The target was RP497, an uncharacterized HTH-type transcriptional regulator from Rickettsia prowazekii: MGRKNDIIQKIDSFIGQKIYSLRLAKGLSRQQLAEVIDVTHQQLQKYEKAINRISVGRLVLIAEALDRNIDYFFEGLEEANKPQPVHTQHQRMCIEVSRNFMKINSTEEQQAINNLVKCLAGKEKLKTNV

The starting binder was a 121-residue nanobody: QVQLVESGGALVQPGGSLRLSCAASGFTVSTRDMRWYRQAPGKEREWVAGILVRLGLISYEDSVEGRFTISRDDARNTVYLQMNSLKPEDTAVYYCAALDISNVARAKRYWGQGTQVTVSS

This is the structural model for those sequences.
């Protein structure tokens, strides 16, 4: 019935558009940004168009290059999905998300979604590996 | 003048550990992104790990997360890469690089000479 990766594809598209818009706002070509984050400009284009998924480590490099906290790339995701949080509608959405999460077979995909949700909640700091 | 000198590359068995060093001169390591890269024969260079000065964070490529640790010793002006649980696919020449990220449009990268890491039985 449902598609396994619908929420992941929406997230990838949202992040890619944020990268594209911010890069243009900073006046950077794809070549300039790609060189600093160690990818080809074709790979960066695929990130911006959500054809390829961005690893967390690569997203952090992008955030640094564009001089933003990683949270920037997730700001507005809930606004774009403006649920009517009146009464039980919000609670039904939470239940539905949990059910869909449990249907995901890949542990790696579940971890990526959970990390994204933590970031969107605005409470999780990016962990430091020393 | 900026110089980076890597050392510590060796032949090790799978599952072994190795610590690479990158001694810097001509700048202070705390003022620049310090990154490790590797290049296997016939492959393109790939980013491995970095200390990201603008964010004050450390980041790793997915394939080395949890096995490799980058660190910095400001008193010695040196960056390290501790590599644990080494696999044959980690075989490569490892390069240290310094990057001033403050102006991305004109960012310039300085490279060390590289140090060979070989993981084989």

The site spanned two largely helical stretches of the target, Leu28 to Asp38 and Ser55 to Asn69. It mixed hydrophobic residues (Leu28, Val36, Val60, Leu61) with acidic ones (Glu35, Asp38, Glu64, Asp67). All structures and binding outcomes here were computed, not measured. Numbering runs sequentially along each chain, not by an antibody scheme. Each design made one swap in the reference, the best binder up to that point.

## Design 1: Leu52

Relative to the starting reference, swapping leucine 52 to tyrosine was predicted to weaken binding greatly. In CDR2, Leu52 had rested against the target's Val60, Leu61 and Glu64. With tyrosine, no reliable bound arrangement emerged, suggesting that the larger, more polar ring did not fit.

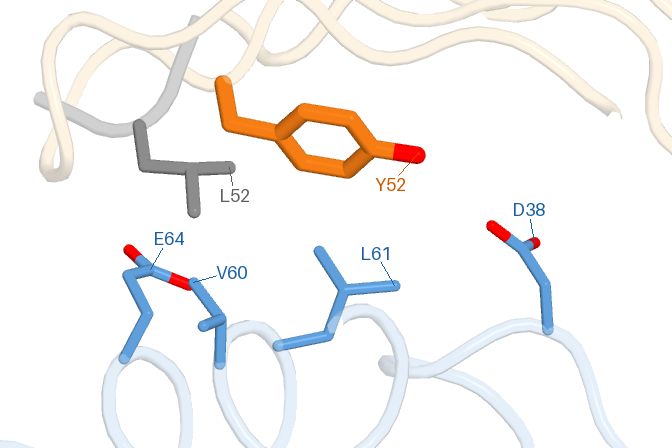
Leucine 52 (gray) to tyrosine (orange), with target Asp38, Val60, Leu61 and Glu64 in blue. Dashes in these pictures mark polar contacts in a single prediction; the text follows the consensus of the predictions, so the two can differ.

## Design 2: Arg32

With the swap of arginine 32 to leucine, predicted binding rose. Neither residue at this CDR1 position kept a steady hold on the target, so the contacts did not explain the gain. This design became the reference.

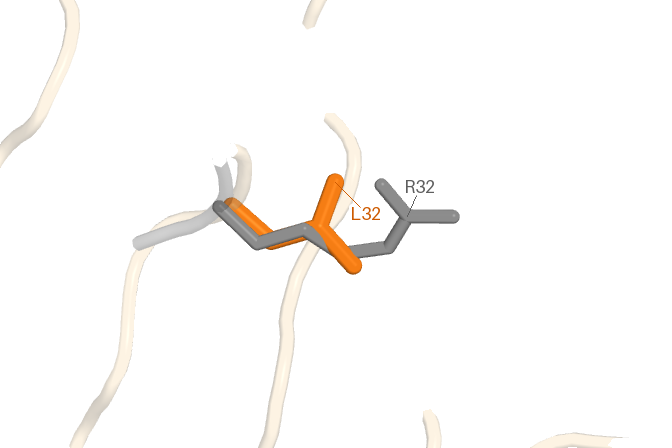
Arginine 32 to leucine, with no target residue close enough to draw.

## Design 3: Arg35

Carrying arginine 35 to phenylalanine, the binder was expected to fall far short of the reference. Arg35 had formed a salt bridge with target Asp38 and a hydrogen bond to the backbone of target Val36. Phenylalanine can supply neither, which may be why the binder could not be placed with confidence.

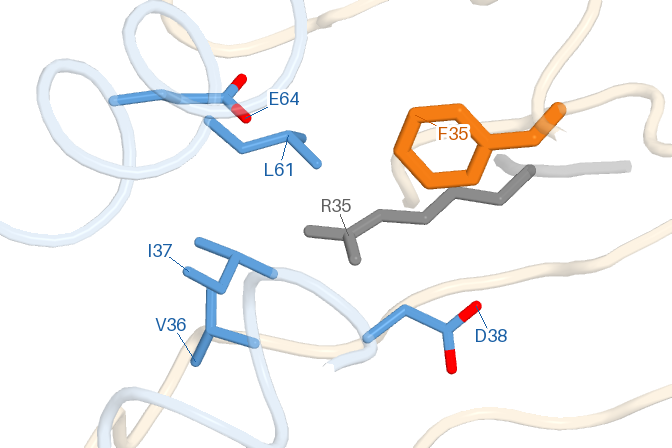
Arginine 35 to phenylalanine, with target Val36, Ile37, Asp38, Leu61 and Glu64.

## Design 4: Val104

Once valine 104 was swapped to isoleucine, the modelled grip was looser than the reference's. This CDR3 residue still met target Leu28, Val36 and Ala65, but the binder's Ile101 lost its contact with Val36. The extra carbon may have crowded that neighbour aside.

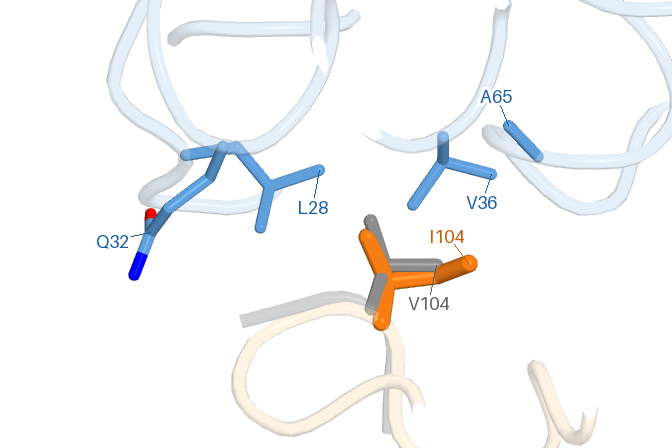
Valine 104 to isoleucine, with target Leu28, Gln32, Val36 and Ala65.

## Design 5: Ile101

Swapping isoleucine 101 to threonine made a poorer predicted binder. Ile101 had packed against target Val36 and Glu64, whereas threonine only grazed them and Ala65. A new salt bridge from binder Glu61 to target Arg58 apparently could not repay the lost nonpolar contact.

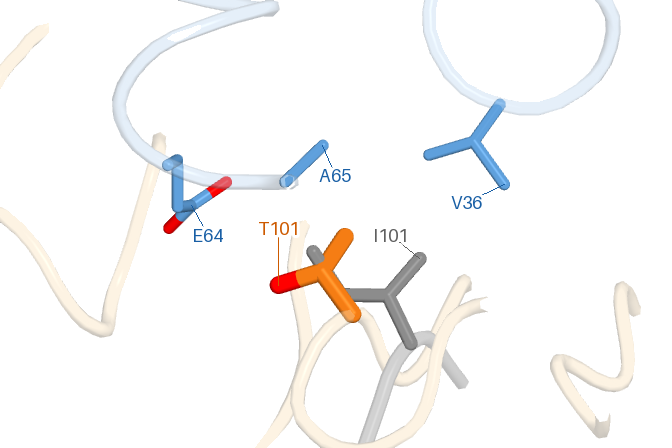
Isoleucine 101 to threonine, with target Val36, Glu64 and Ala65.

## Design 6: Ala105

Relative to the reference, the design with alanine 105 to glutamine was predicted to bind worse. Alanine had only brushed target Leu28 and Gln32, while glutamine leaned on Leu28 and hydrogen-bonded to the Gly27 backbone. However, binder Arg54 lost a hydrogen bond to target Glu64 and contact with Asp67, and binder Leu55 left target Ala63. A local gain seemed to have come at CDR2's expense.

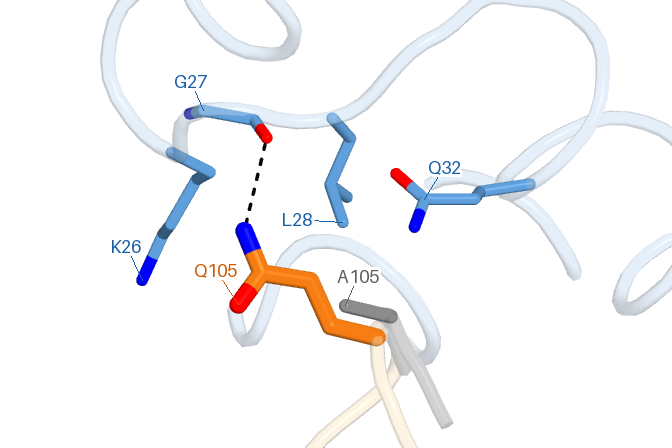
Alanine 105 to glutamine, with target Lys26, Gly27, Leu28 and Gln32.

## Design 7: Ser59

With serine 59 swapped to histidine, computed binding dropped. Serine had hydrogen-bonded to the target's Gly57 backbone and touched Val60, but histidine merely lay against Gly57. The binder's Trp47, Leu52 and Leu55 also lost contacts, which apparently outweighed new ones made by its Arg45 and Leu55.

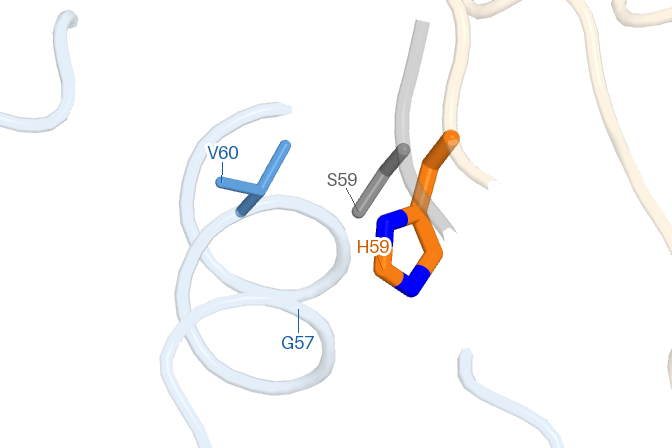
Serine 59 to histidine, with target Gly57 and Val60.

## Design 8: Leu52

With leucine 52 to tyrosine included, now alongside Leu32, the binder was expected to underperform the reference badly. Leucine's packing on target Val60, Leu61 and Glu64 again gave way to an unreliable complex, consistent with a space too tight for tyrosine.

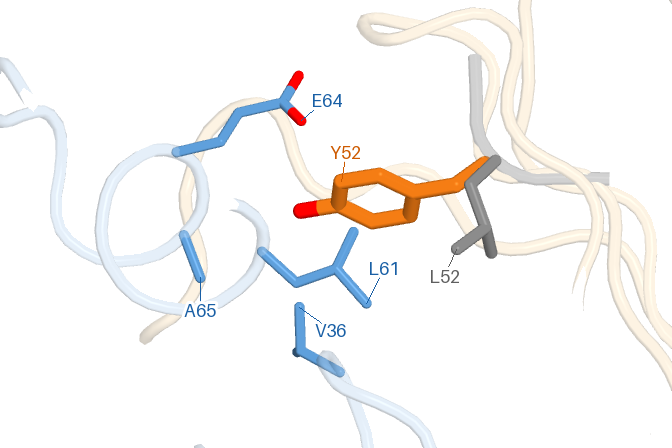
Leucine 52 to tyrosine, old binder overlaid on the new pose, with target Val36, Leu61, Glu64 and Ala65.

## Design 9: Arg109

Once arginine 109 was swapped to asparagine, the predicted grip was far looser. In CDR3, Arg109 had formed salt bridges with target Glu35 and Asp38 and hydrogen-bonded to the Glu35 backbone. No convincing pose remained, probably because asparagine lacks both the charge and the reach.

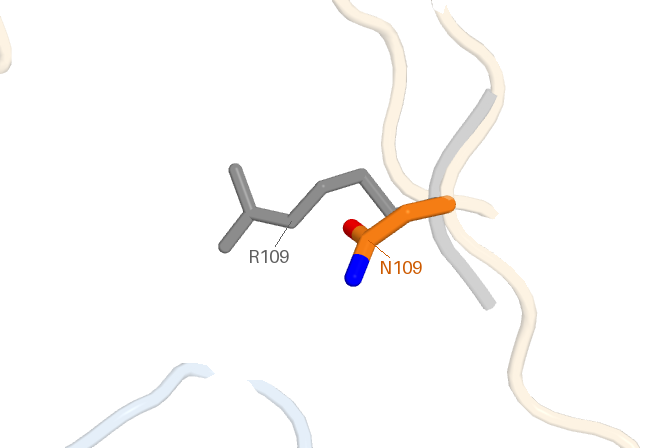
Arginine 109 to asparagine, old binder overlaid on the new pose, with no target residue in range.

## Design 10: Leu55

Swapping leucine 55 to tryptophan gave a poorer modelled binder. Tryptophan kept leucine's contacts with target Ala63 and Glu64 and added Arg68. Binder Trp47 and Glu61 picked up target Arg58, but binder Trp47 and Ser59 lost interactions with target Gly57, and binder Leu52 left target Val60. The bulky ring may have shifted the whole interface.

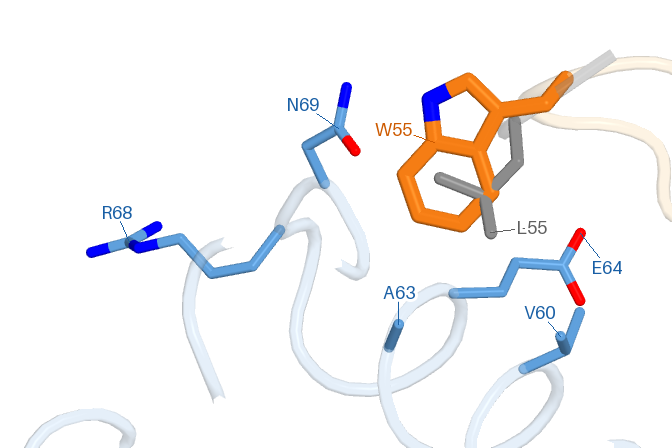
Leucine 55 to tryptophan, with target Val60, Ala63, Glu64, Arg68 and Asn69.

## Design 11: Ser59

Relative to the reference, serine 59 to tyrosine was predicted to weaken binding. Tyrosine kept the hydrogen bond to target Gly57 but lost Val60. Binder Leu52 also parted from target Val60 and Leu61, and binder Trp47 from Gly57. Since histidine had disturbed the same neighbours, bulk looked a likelier culprit than hydrogen bonding.

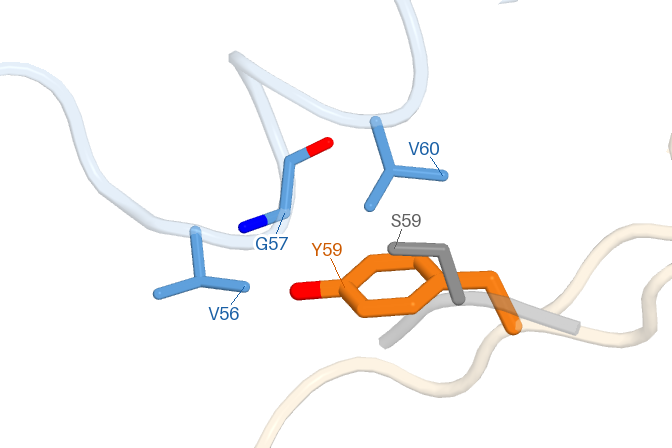
Serine 59 to tyrosine, with target Val56, Gly57 and Val60.

## Design 12: Arg106

Given the swap of arginine 106 to asparagine, modelled binding rose. This CDR3 position had no lasting target contact before or after, leaving the gain unexplained. Asn106 joined Leu32 in the reference.

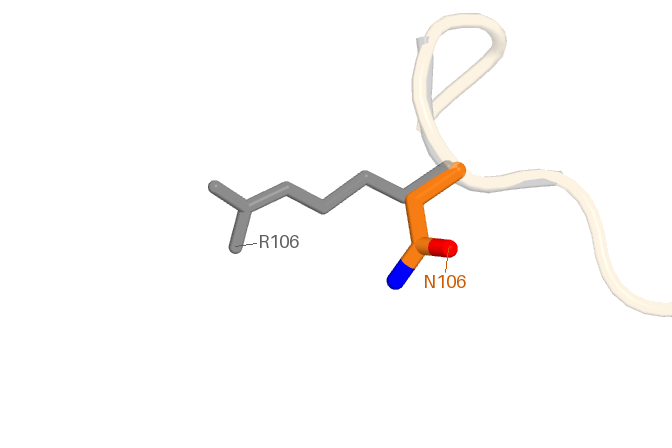
Arginine 106 to asparagine, with no target residue near enough to show.

## Design 13: Ala105

Carrying alanine 105 to aspartate, the binder was expected to trail the reference by a wide margin. In this reference, the Ala105 backbone had hydrogen-bonded to target Gln32. Aspartate yielded no trustworthy pose, perhaps because a negative charge was ill suited to a hydrophobic and acidic site.

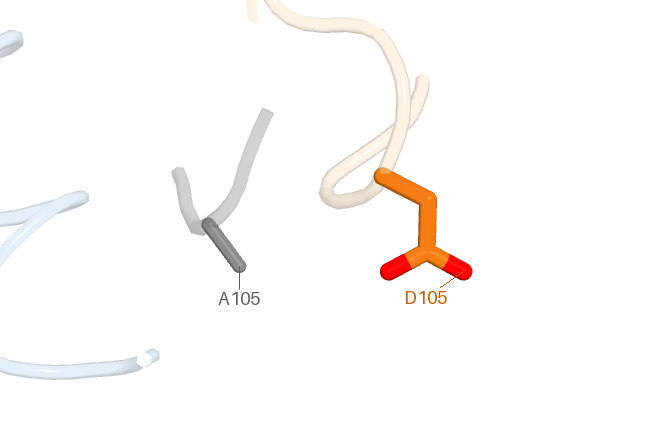
Alanine 105 to aspartate, old binder overlaid on the new pose, with no target residue in range.

## Design 14: Val104

Once valine 104 was swapped to isoleucine in the updated reference, the computed grip again loosened. Contacts with target Leu28, Val36 and Ala65 survived, and binder Trp47 gained target Arg58. Yet binder Ile101 again lost target Val36, strengthening the case for crowding.

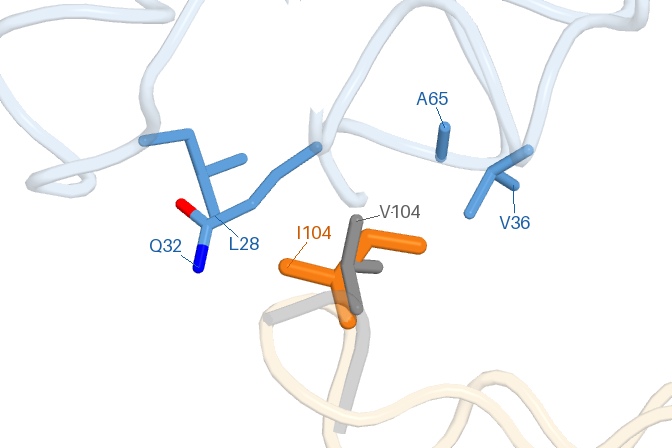
Valine 104 to isoleucine, with target Leu28, Gln32, Val36 and Ala65.

## Design 15: Leu57

Swapping leucine 57 to isoleucine made a slightly poorer predicted binder. In CDR2, isoleucine settled against target Val60, which leucine had only skimmed. Binder Arg35 and Glu61 gained salt bridges to target Glu64 and Arg58 respectively, while binder Ala105 lost its bond to target Gln32. These mixed changes did not clearly explain the small decline.

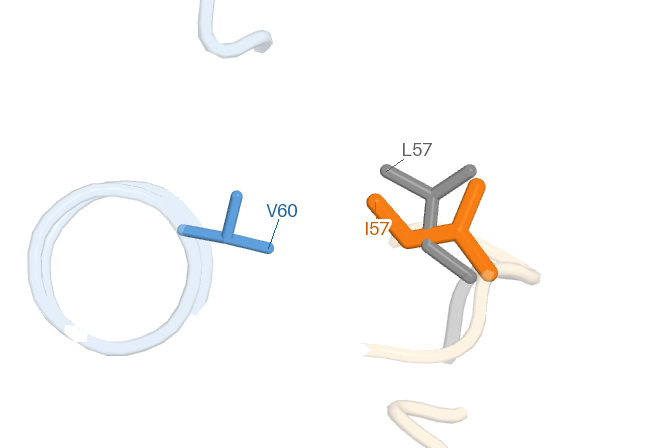
Leucine 57 to isoleucine, with target Val60.

## Design 16: Ile58

Relative to the reference, the design with isoleucine 58 to threonine was predicted to bind better. Neither residue engaged the target steadily, so the effect was probably indirect, perhaps through the seating of CDR2. Target Glu64 gained packing from binder Asp33 and a hydrogen bond from the binder's Leu55 backbone, and binder Trp47 reached target Arg58. This design became the reference.

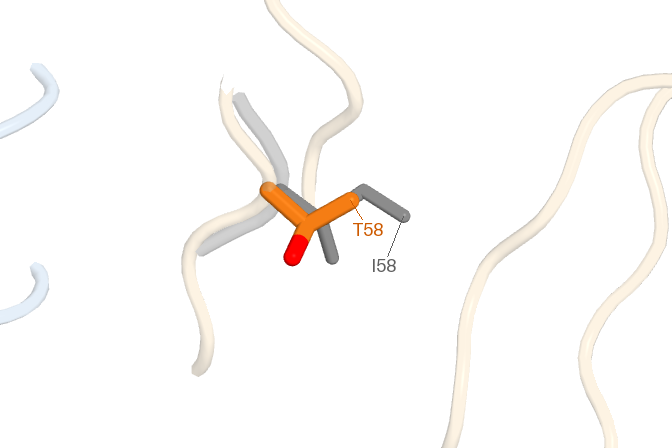
Isoleucine 58 to threonine, with no target residue close enough to draw.

## Design 17: Arg54

With arginine 54 swapped to phenylalanine, predicted binding stayed about level, and the reference was kept. Arginine's hydrogen bonds to the target's Glu64 and Ala65 backbone disappeared, as did its contact with Asp67. Phenylalanine still packed on target Glu64 and bonded to it through its own backbone, which seemed sufficient.

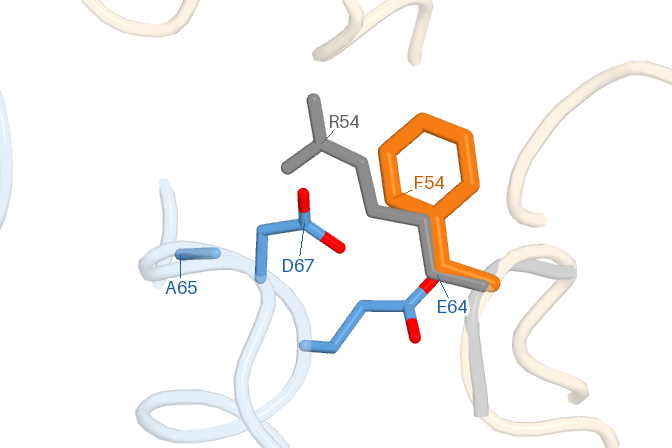
Arginine 54 to phenylalanine, with target Glu64, Ala65 and Asp67.

## What the target wanted

The best design combined arginine 32 to leucine, isoleucine 58 to threonine and arginine 106 to asparagine: QVQLVESGGALVQPGGSLRLSCAASGFTVSTLDMRWYRQAPGKEREWVAGILVRLGLTSYEDSVEGRFTISRDDARNTVYLQMNSLKPEDTAVYYCAALDISNVANAKRYWGQGTQVTVSS

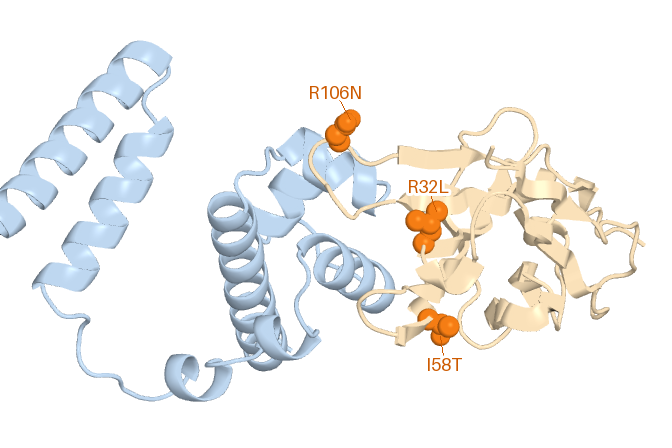
The final complex, with the target pale blue, the binder pale orange and the swapped side chains as orange spheres.

Its predicted binding was far better than the starting binder's, though confidence in the interface was moderate. Every retained swap lay at a position without steady target contact.

Around target Glu35 and Asp38, the predictions favored long, positive side chains at binder Arg35 and Arg109. Over the hydrophobic surface, they favored closely fitted aliphatic residues: binder Leu52 on target Val60 and Leu61, binder Leu55 on target Ala63, and binder Ile101 and Val104 around target Val36. Small residues suited binder positions 59 and 105, while position 54 accepted arginine or phenylalanine, its backbone bonding to target Glu64 either way. The binder's framework Tyr37 and Trp47 also lined the interface but were never varied.

The predictions disfavored removing either arginine that paired with target Asp38. In the binder, they also argued against bulky rings at 52, 55 or 59, a smaller polar residue at 101, extra bulk at 104, and glutamine or especially aspartate at 105. New contacts were no gain when established ones were lost to make them.